Interviewer: The target is a Fis family transcriptional regulator from Burkholderiaceae: MVRVAFLRDLSLEGHLALAVLRSGHGTAETMVSLLQMLYLTYFMLGTACPEADVALFREAETVLDSSISAAAQGHGWQVSTEQTVTVGLVASRYDEVLGSVPKYRYIESCDRLCRFFHSAATSPLPDSQLLRRK

The starting design is a 72-residue minibinder: MEERYKEGMKRYVRRPAERSEDPEKAKKYYELIEALDRGEPLNTEGLSEEEQKNLMFYSLLFYRVFKRVLGN

In silico complex, binder last:
């Protein structure tokens, strides 16, 4: 079982990053923390991930990707209030999943995501909206 | 680019270094910060498997986001 203190730190990281984003003070580190939260939640749910959760994750991914794109164009990291609600729902789901998964599931999820990043793939999410950017 | 990556990783590692209730763990995190400053490979031996995976995952994500923001 993953240590309670470590799980608390992961949860705090996600919620602090969201608060920073809402305040208009987002940074690259903010986006990384939120993407970590998003993708780790998805992988920890695994093949049992309900379609409603996957749809939420796709929407949140699009929000974060748009913020990163805006920053890359020099427009800052801010998102709309409505967009932060979506990311907040992911944070709530993350807390639930972190509290319920065994250690080996967490480790496997990290390993799958690391393999994803070593690939050239754009997103680990099925039918990601990022794959339709044309 | 490398300097921005190092600073981001140091900020991330500093949080568990400052919050750790285990002095051996805190010492290990501070050693990682020093290795980042020197551009040396990170030796994560002594951290739990969860902590090691967490650092590797964050590092890969950070590099990808930062590279995209700079256009490379």

Where do they meet?

Designer: Binder helix 3 runs from target Phe6 and Lys103, across a largely nonpolar surface including Val32, Leu113 and Phe117, to Asp65 and Trp77. Binder helix 1 faces target Asp9 and Glu13. Every structure and binding outcome here is computed rather than measured.

Interviewer: Can a binder variant with p.Glu50Lys and p.Tyr58Phe out-bind the starting design?

Designer: No, it is predicted to fall far short. On binder helix 3, Glu50 forms a salt bridge with target Lys103, and Tyr58 touches target Val32. The variant has no reliable pose. Charge repulsion is plausible, but the lost tyrosine hydroxyl could also matter.

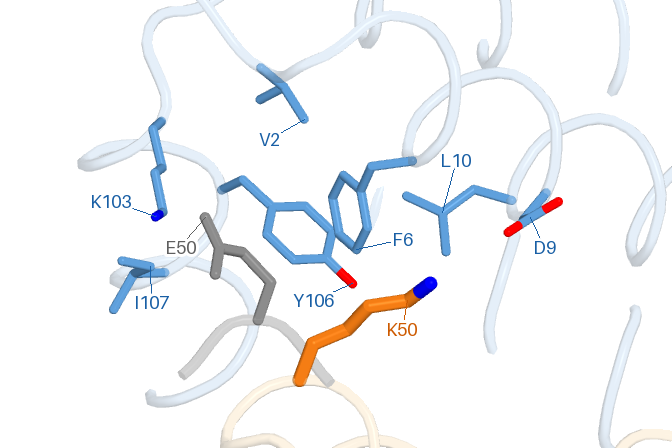
The p.Glu50Lys site near target Phe6 and Lys103, with the old side chain gray, the new one orange and target residues blue. These views use one predicted model apiece and draw its polar contacts as dashes; only those that persist from model to model count as bonds in the text.

Interviewer: Is binding enhanced by p.Leu60Pro?

Designer: No, predicted binding is greatly diminished. Binder Leu60 rests against target Cys114, Phe117 and His118. Proline's placement is uncertain, but lacking a backbone amide hydrogen, it probably disrupts helix 3.

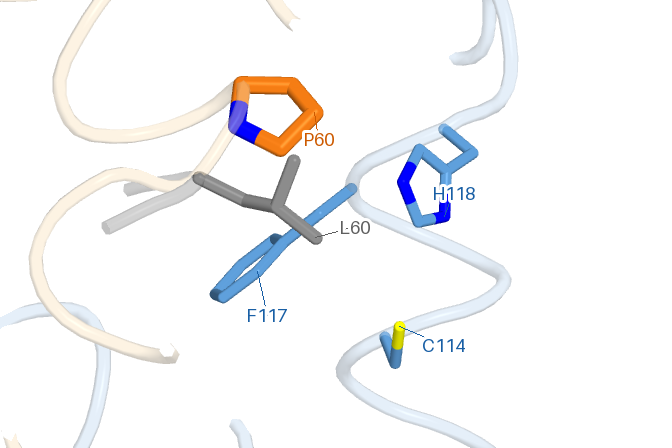
The p.Leu60Pro site with target Cys114, Phe117 and His118.

Interviewer: True or false: p.Glu51Gln would boost affinity.

Designer: False; predicted affinity drops sharply. Glu51 on binder helix 3 lies against target Phe6, and the variant cannot be placed confidently. Glutamine keeps the size and removes the charge; that contact does not explain so large a loss.

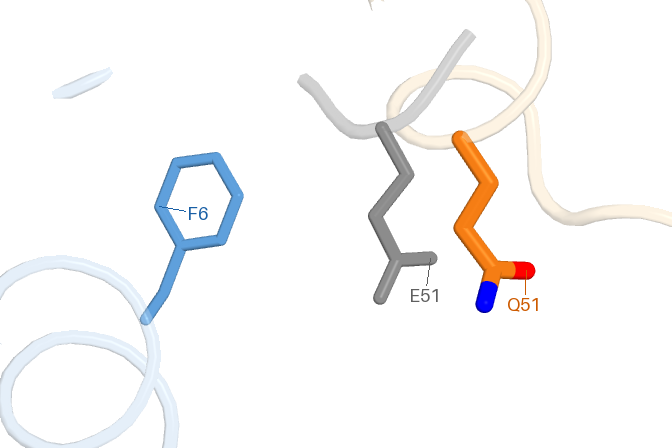
The p.Glu51Gln site beside target Phe6.

Interviewer: Is p.Arg19His with p.Asn54Glu an upgrade?

Designer: No, a large predicted downgrade. Binder Arg19 pairs with target Asp9, while binder Asn54 touches target Phe6 and hydrogen-bonds to Gln36. No dependable pose emerges, and either substitution could break a polar link.

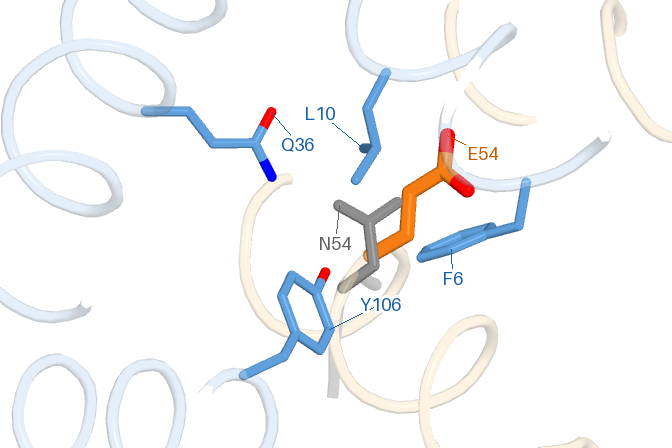
The p.Asn54Glu substitution laid onto the earlier pose, near target Phe6, Gln36 and Tyr106.

Interviewer: Can p.Arg68Ser with p.Val69Met out-bind the running best?

Designer: No, it falls far short in the prediction. Near the end of binder helix 3, Arg68 pairs with target Asp65 and hydrogen-bonds to Ser69, while binder Val69 meets target Trp77. The new contacts are unresolved. Serine cannot keep the salt bridge, and methionine may fit poorly.

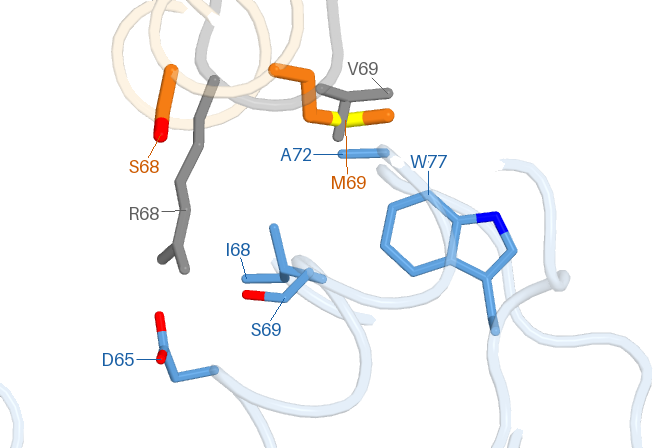
The p.Arg68Ser and p.Val69Met sites with target Asp65, Ser69 and Trp77.

Interviewer: Is binding enhanced by p.Arg15His?

Designer: No, modelled binding is diminished. Arg15 on binder helix 1 forms a salt bridge with target Glu13. Histidine, shorter and mostly neutral, probably cannot sustain it, though the variant's pose is uncertain.

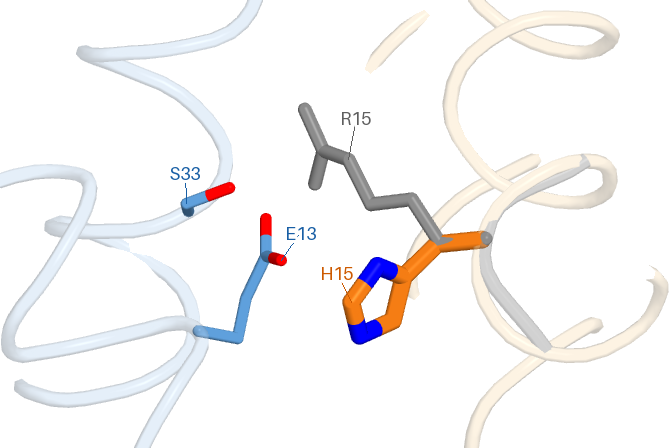
The p.Arg15His substitution laid onto the earlier pose, near target Glu13 and Ser33.

Interviewer: True or false: p.Arg64Tyr would boost affinity.

Designer: False; computed affinity falls steeply. Arg64 on binder helix 3 leans on target Phe117 and hydrogen-bonds to the backbone of Ala121 and Thr122. The variant lacks a trustworthy pose; a rigid ring may not fit where flexible arginine does.

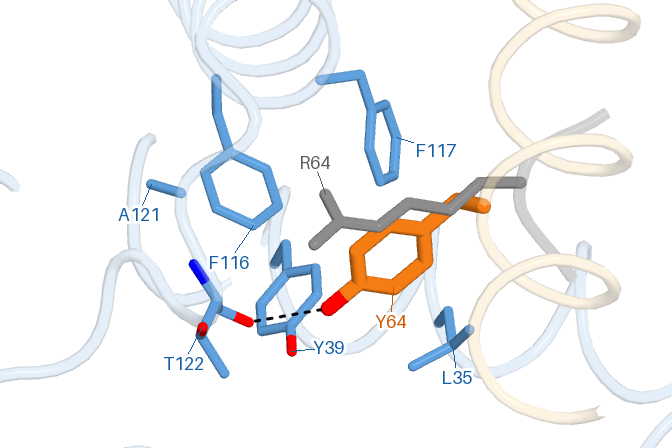
The p.Arg64Tyr site with target Phe117, Ala121 and Thr122.

Interviewer: Is p.Gly8Lys with p.Tyr12Ala an upgrade?

Designer: No, a major predicted downgrade. On binder helix 1, Gly8 grazes target Glu29 and Tyr12 lies against target Glu13. With no settled pose, either the added lysine bulk or the missing ring could be responsible.

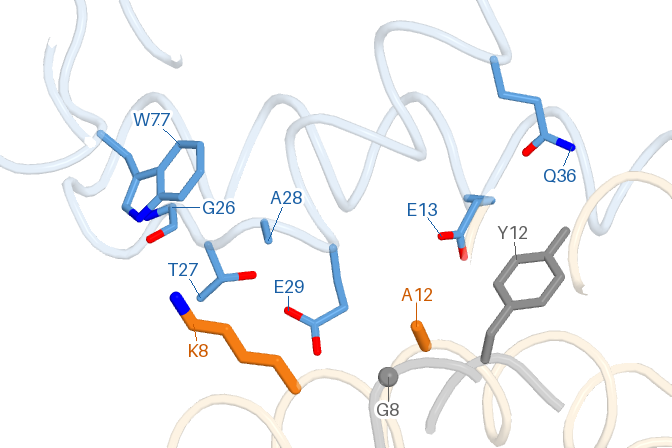
The p.Gly8Lys and p.Tyr12Ala substitutions laid onto the earlier pose, near target Glu13, Glu29 and Gln36.

Interviewer: Can p.Leu60Pro with p.Phe62Ala out-bind the running best?

Designer: No, it is expected to fall far short. Binder Leu60 normally meets target Cys114 and Phe117, and binder Phe62 meets target Glu29 and Val32. The variant cannot be placed reliably. Proline alone already does badly, so this says little about alanine.

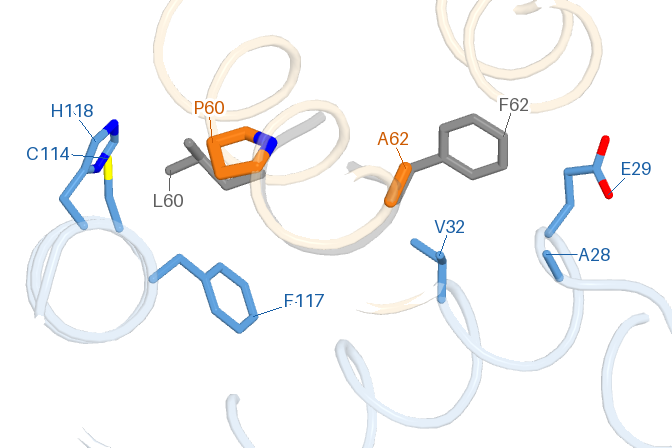
The p.Leu60Pro and p.Phe62Ala sites with target Glu29, Val32, Cys114 and Phe117.

Interviewer: Is binding enhanced by p.Glu51Ile?

Designer: Yes, predicted binding is greatly enhanced, and this becomes the running best. Binder Ile51 touches target Phe6, as glutamate does, and a nonpolar side chain plausibly suits that ring better. Elsewhere, binder Tyr12 gains a hydrogen bond to target Gln36 and binder Arg19 reaches target Leu12, while binder Leu61 leaves target Val32.

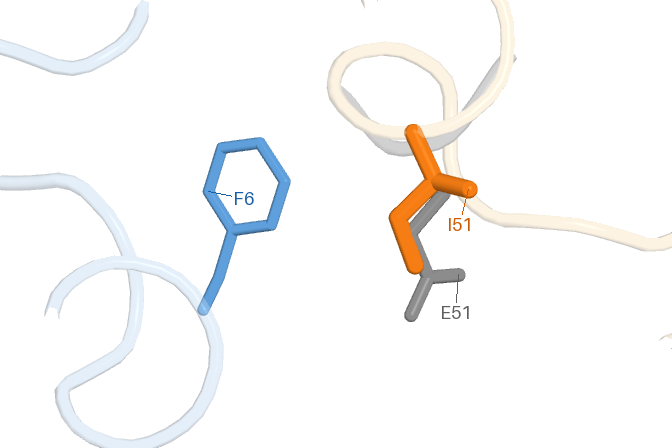
The p.Glu51Ile site beside target Phe6.

Interviewer: True or false: p.Glu50Trp with p.Arg64Phe would boost affinity.

Designer: False; predicted affinity goes far down. The aromatic replacements cannot reproduce binder Glu50's salt bridge to target Lys103 or binder Arg64's hydrogen bonds to the target backbone. No reliable pose forms, and either ring might also crowd the interface.

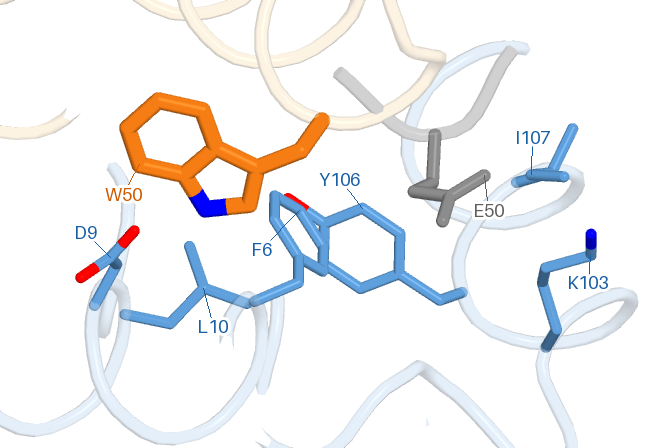
The p.Glu50Trp substitution laid onto the earlier pose, near target Phe6, Lys103 and Tyr106.

Interviewer: Is p.Phe57Leu with p.Phe62Ala an upgrade?

Designer: Yes, a predicted upgrade, and both carry forward. In the middle of binder helix 3, Leu57 keeps most of phenylalanine's partners, trading target Tyr39 for Cys110. Binder Ala62 retains only target Val32, while binder Phe66 picks up target Glu29. Smaller side chains may let the helix settle better, but neither substitution earns the credit alone.

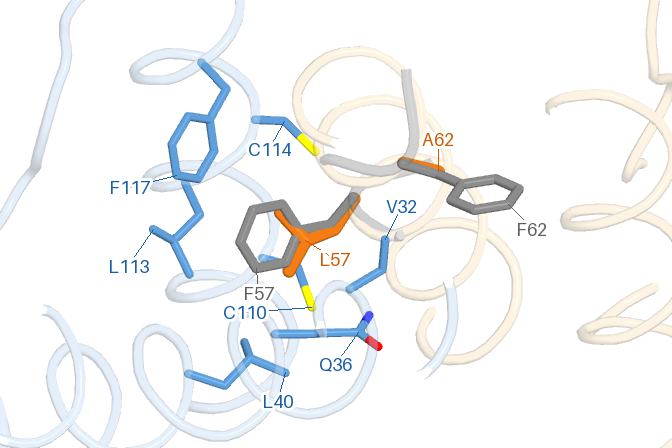
The p.Phe57Leu and p.Phe62Ala sites with target Val32, Gln36, Cys110 and Phe117.

Interviewer: Can p.Leu70Tyr out-bind the running best?

Designer: No, it ties in the prediction and is not kept. Leu70, at the end of binder helix 3, has no stable target contact, and tyrosine only brushes target Ala28. Helix 1 gains polar contacts while helix 3 loses some with target Gln36 and Tyr39, perhaps cancelling out.

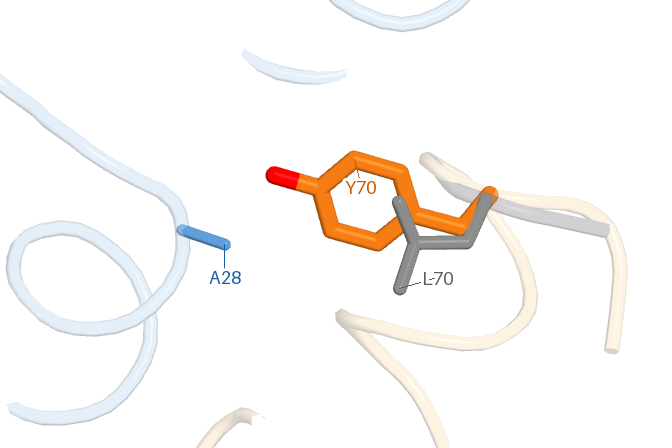
The p.Leu70Tyr site beside target Ala28.

Interviewer: Is binding enhanced by p.Glu50Lys with p.Arg64Leu?

Designer: No, computed binding is severely diminished. Binder Lys50 would put a positive charge by target Lys103, and leucine cannot make binder Arg64's hydrogen bonds to the target backbone. The pose is unresolved, and the effects cannot be separated.

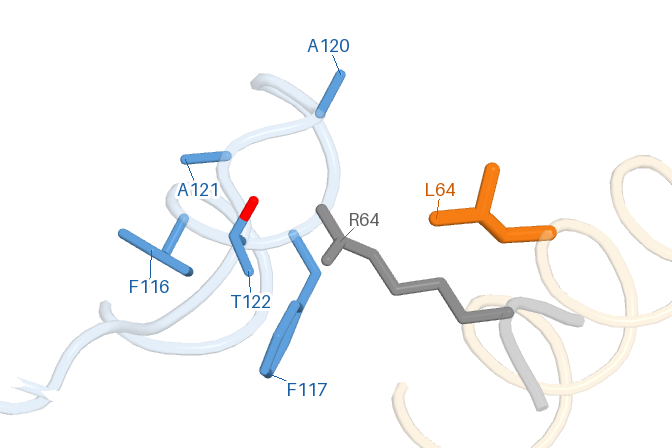
The p.Arg64Leu substitution laid onto the earlier pose, near target Phe116, Phe117 and Ala121.

Interviewer: True or false: p.Ile51Glu with p.Leu57Val would boost affinity.

Designer: True, predicted affinity goes up, and both enter the running best. Binder Glu51 still touches target Phe6. Binder Val57 keeps target Gln36, Cys110 and Leu113 but releases Leu40, Cys114 and Phe117, and binder Leu61 regains target Val32. Since isoleucine beats glutamate when changed alone, valine may drive the gain, though no variant isolates it.

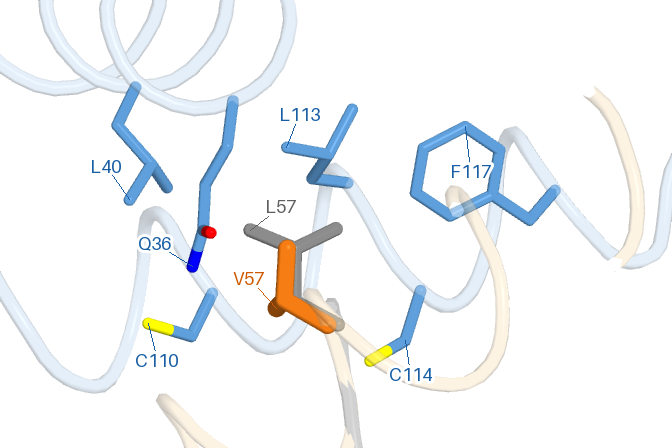
The p.Leu57Val site with target Gln36, Cys110, Leu113 and Phe117.

Interviewer: Is p.Tyr12Phe an upgrade?

Designer: No, more of a predicted sidegrade, so tyrosine stays. Binder Tyr12 rests on target Glu13, whereas phenylalanine, lacking the hydroxyl, finds no lasting partner. That contact seems to contribute little here.

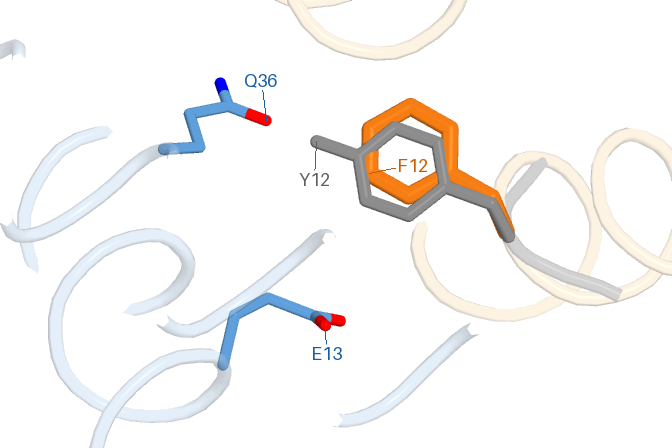
The p.Tyr12Phe site with target Glu13 and Gln36.

Interviewer: Can p.Arg64Val out-bind the running best?

Designer: No, it is predicted to tie, and arginine stays. Binder Val64 gives up the hydrogen bond to target Ala121 but keeps target Phe117 and reaches Leu131 and Arg132. New packing may offset the loss, so arginine appears replaceable in this design.

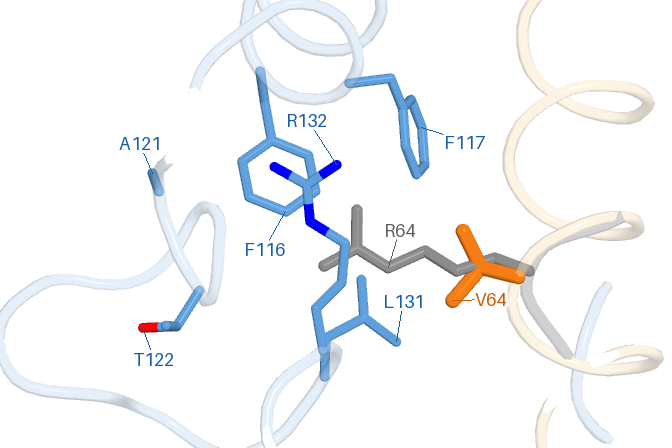
The p.Arg64Val site with target Phe117, Ala121, Leu131 and Arg132.

Interviewer: Is binding enhanced by p.Leu70Tyr on the current running best?

Designer: Yes, modelled binding is enhanced, and the substitution is kept. Where leucine has no steady partner, binder Tyr70 now sits against target Ala28, and binder Phe66 adds target Val32. The intervening changes at binder positions 51 and 57 may position the helix end so that the larger ring can engage.

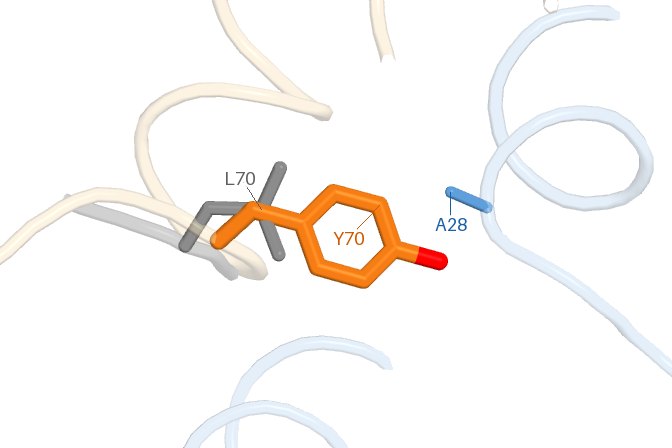
The p.Leu70Tyr site beside target Ala28.

Interviewer: True or false: p.Leu61Tyr with p.Ala62Gly would boost affinity.

Designer: False; predicted affinity drops a long way. Binder Tyr61 keeps target Val32, Leu35 and Phe117 but trades Gln36 for Tyr39. Binder Gly62 nearly loses target Val32, and binder Val65 leaves target Ile68. Tyrosine may be too bulky, glycine may loosen the helix, or both.

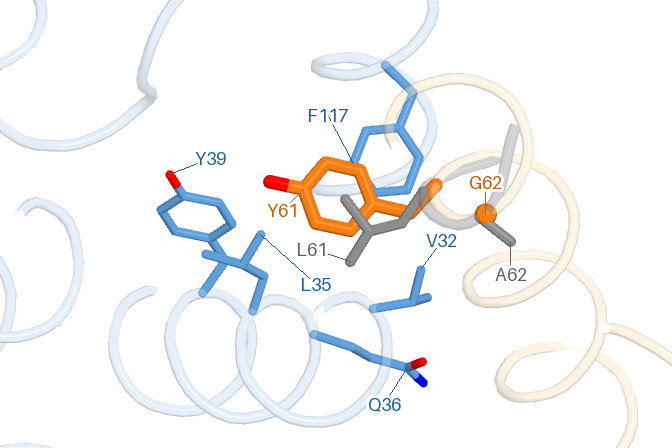
The p.Leu61Tyr and p.Ala62Gly sites with target Val32, Leu35, Tyr39 and Phe117.

Interviewer: Which design is best overall?

Designer: The one carrying p.Phe57Val, p.Phe62Ala and p.Leu70Tyr, predicted to bind far better than the start: MEERYKEGMKRYVRRPAERSEDPEKAKKYYELIEALDRGEPLNTEGLSEEEQKNLMVYSLLAYRVFKRVYGN

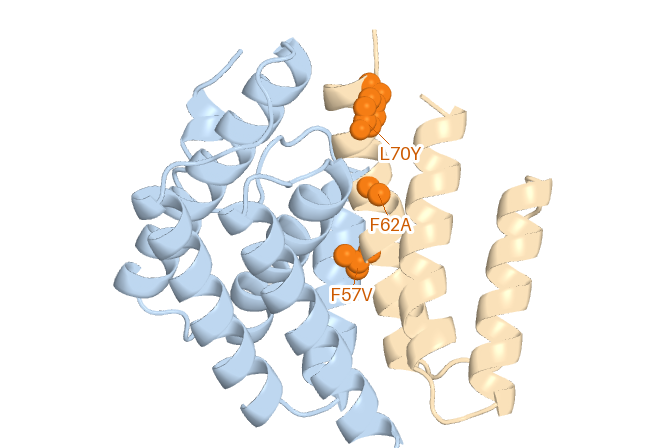
The whole final complex, with the target pale blue, the binder pale orange and side chains that differ from the start as orange spheres.

Interviewer: What does this target want from a binder?

Designer: The predictions favor an intact helix 3 with a moderately sized nonpolar centre. Binder Val57, Leu60, Leu61 and Ala62 cover target Val32, Leu35, Leu113, Cys114 and Phe117, and binder Tyr70 can extend that packing to target Ala28, depending on the rest of the helix. Against target Phe6, binder position 51 favors isoleucine as a single change, although the best design has glutamate.

Around that centre, the favored design keeps binder Arg15 against target Glu13. It also keeps binder Glu50 near target Arg3 and Lys103, binder Asn54 at target Gln36, and binder Arg68 at target Asp65, though support for these three comes only from paired substitutions. Binder position 64 accepts arginine or valine.

In the binder, the predictions argue against proline at 60, glutamine at 51, histidine at 15, tyrosine at 64, and tyrosine at 61 combined with glycine at 62.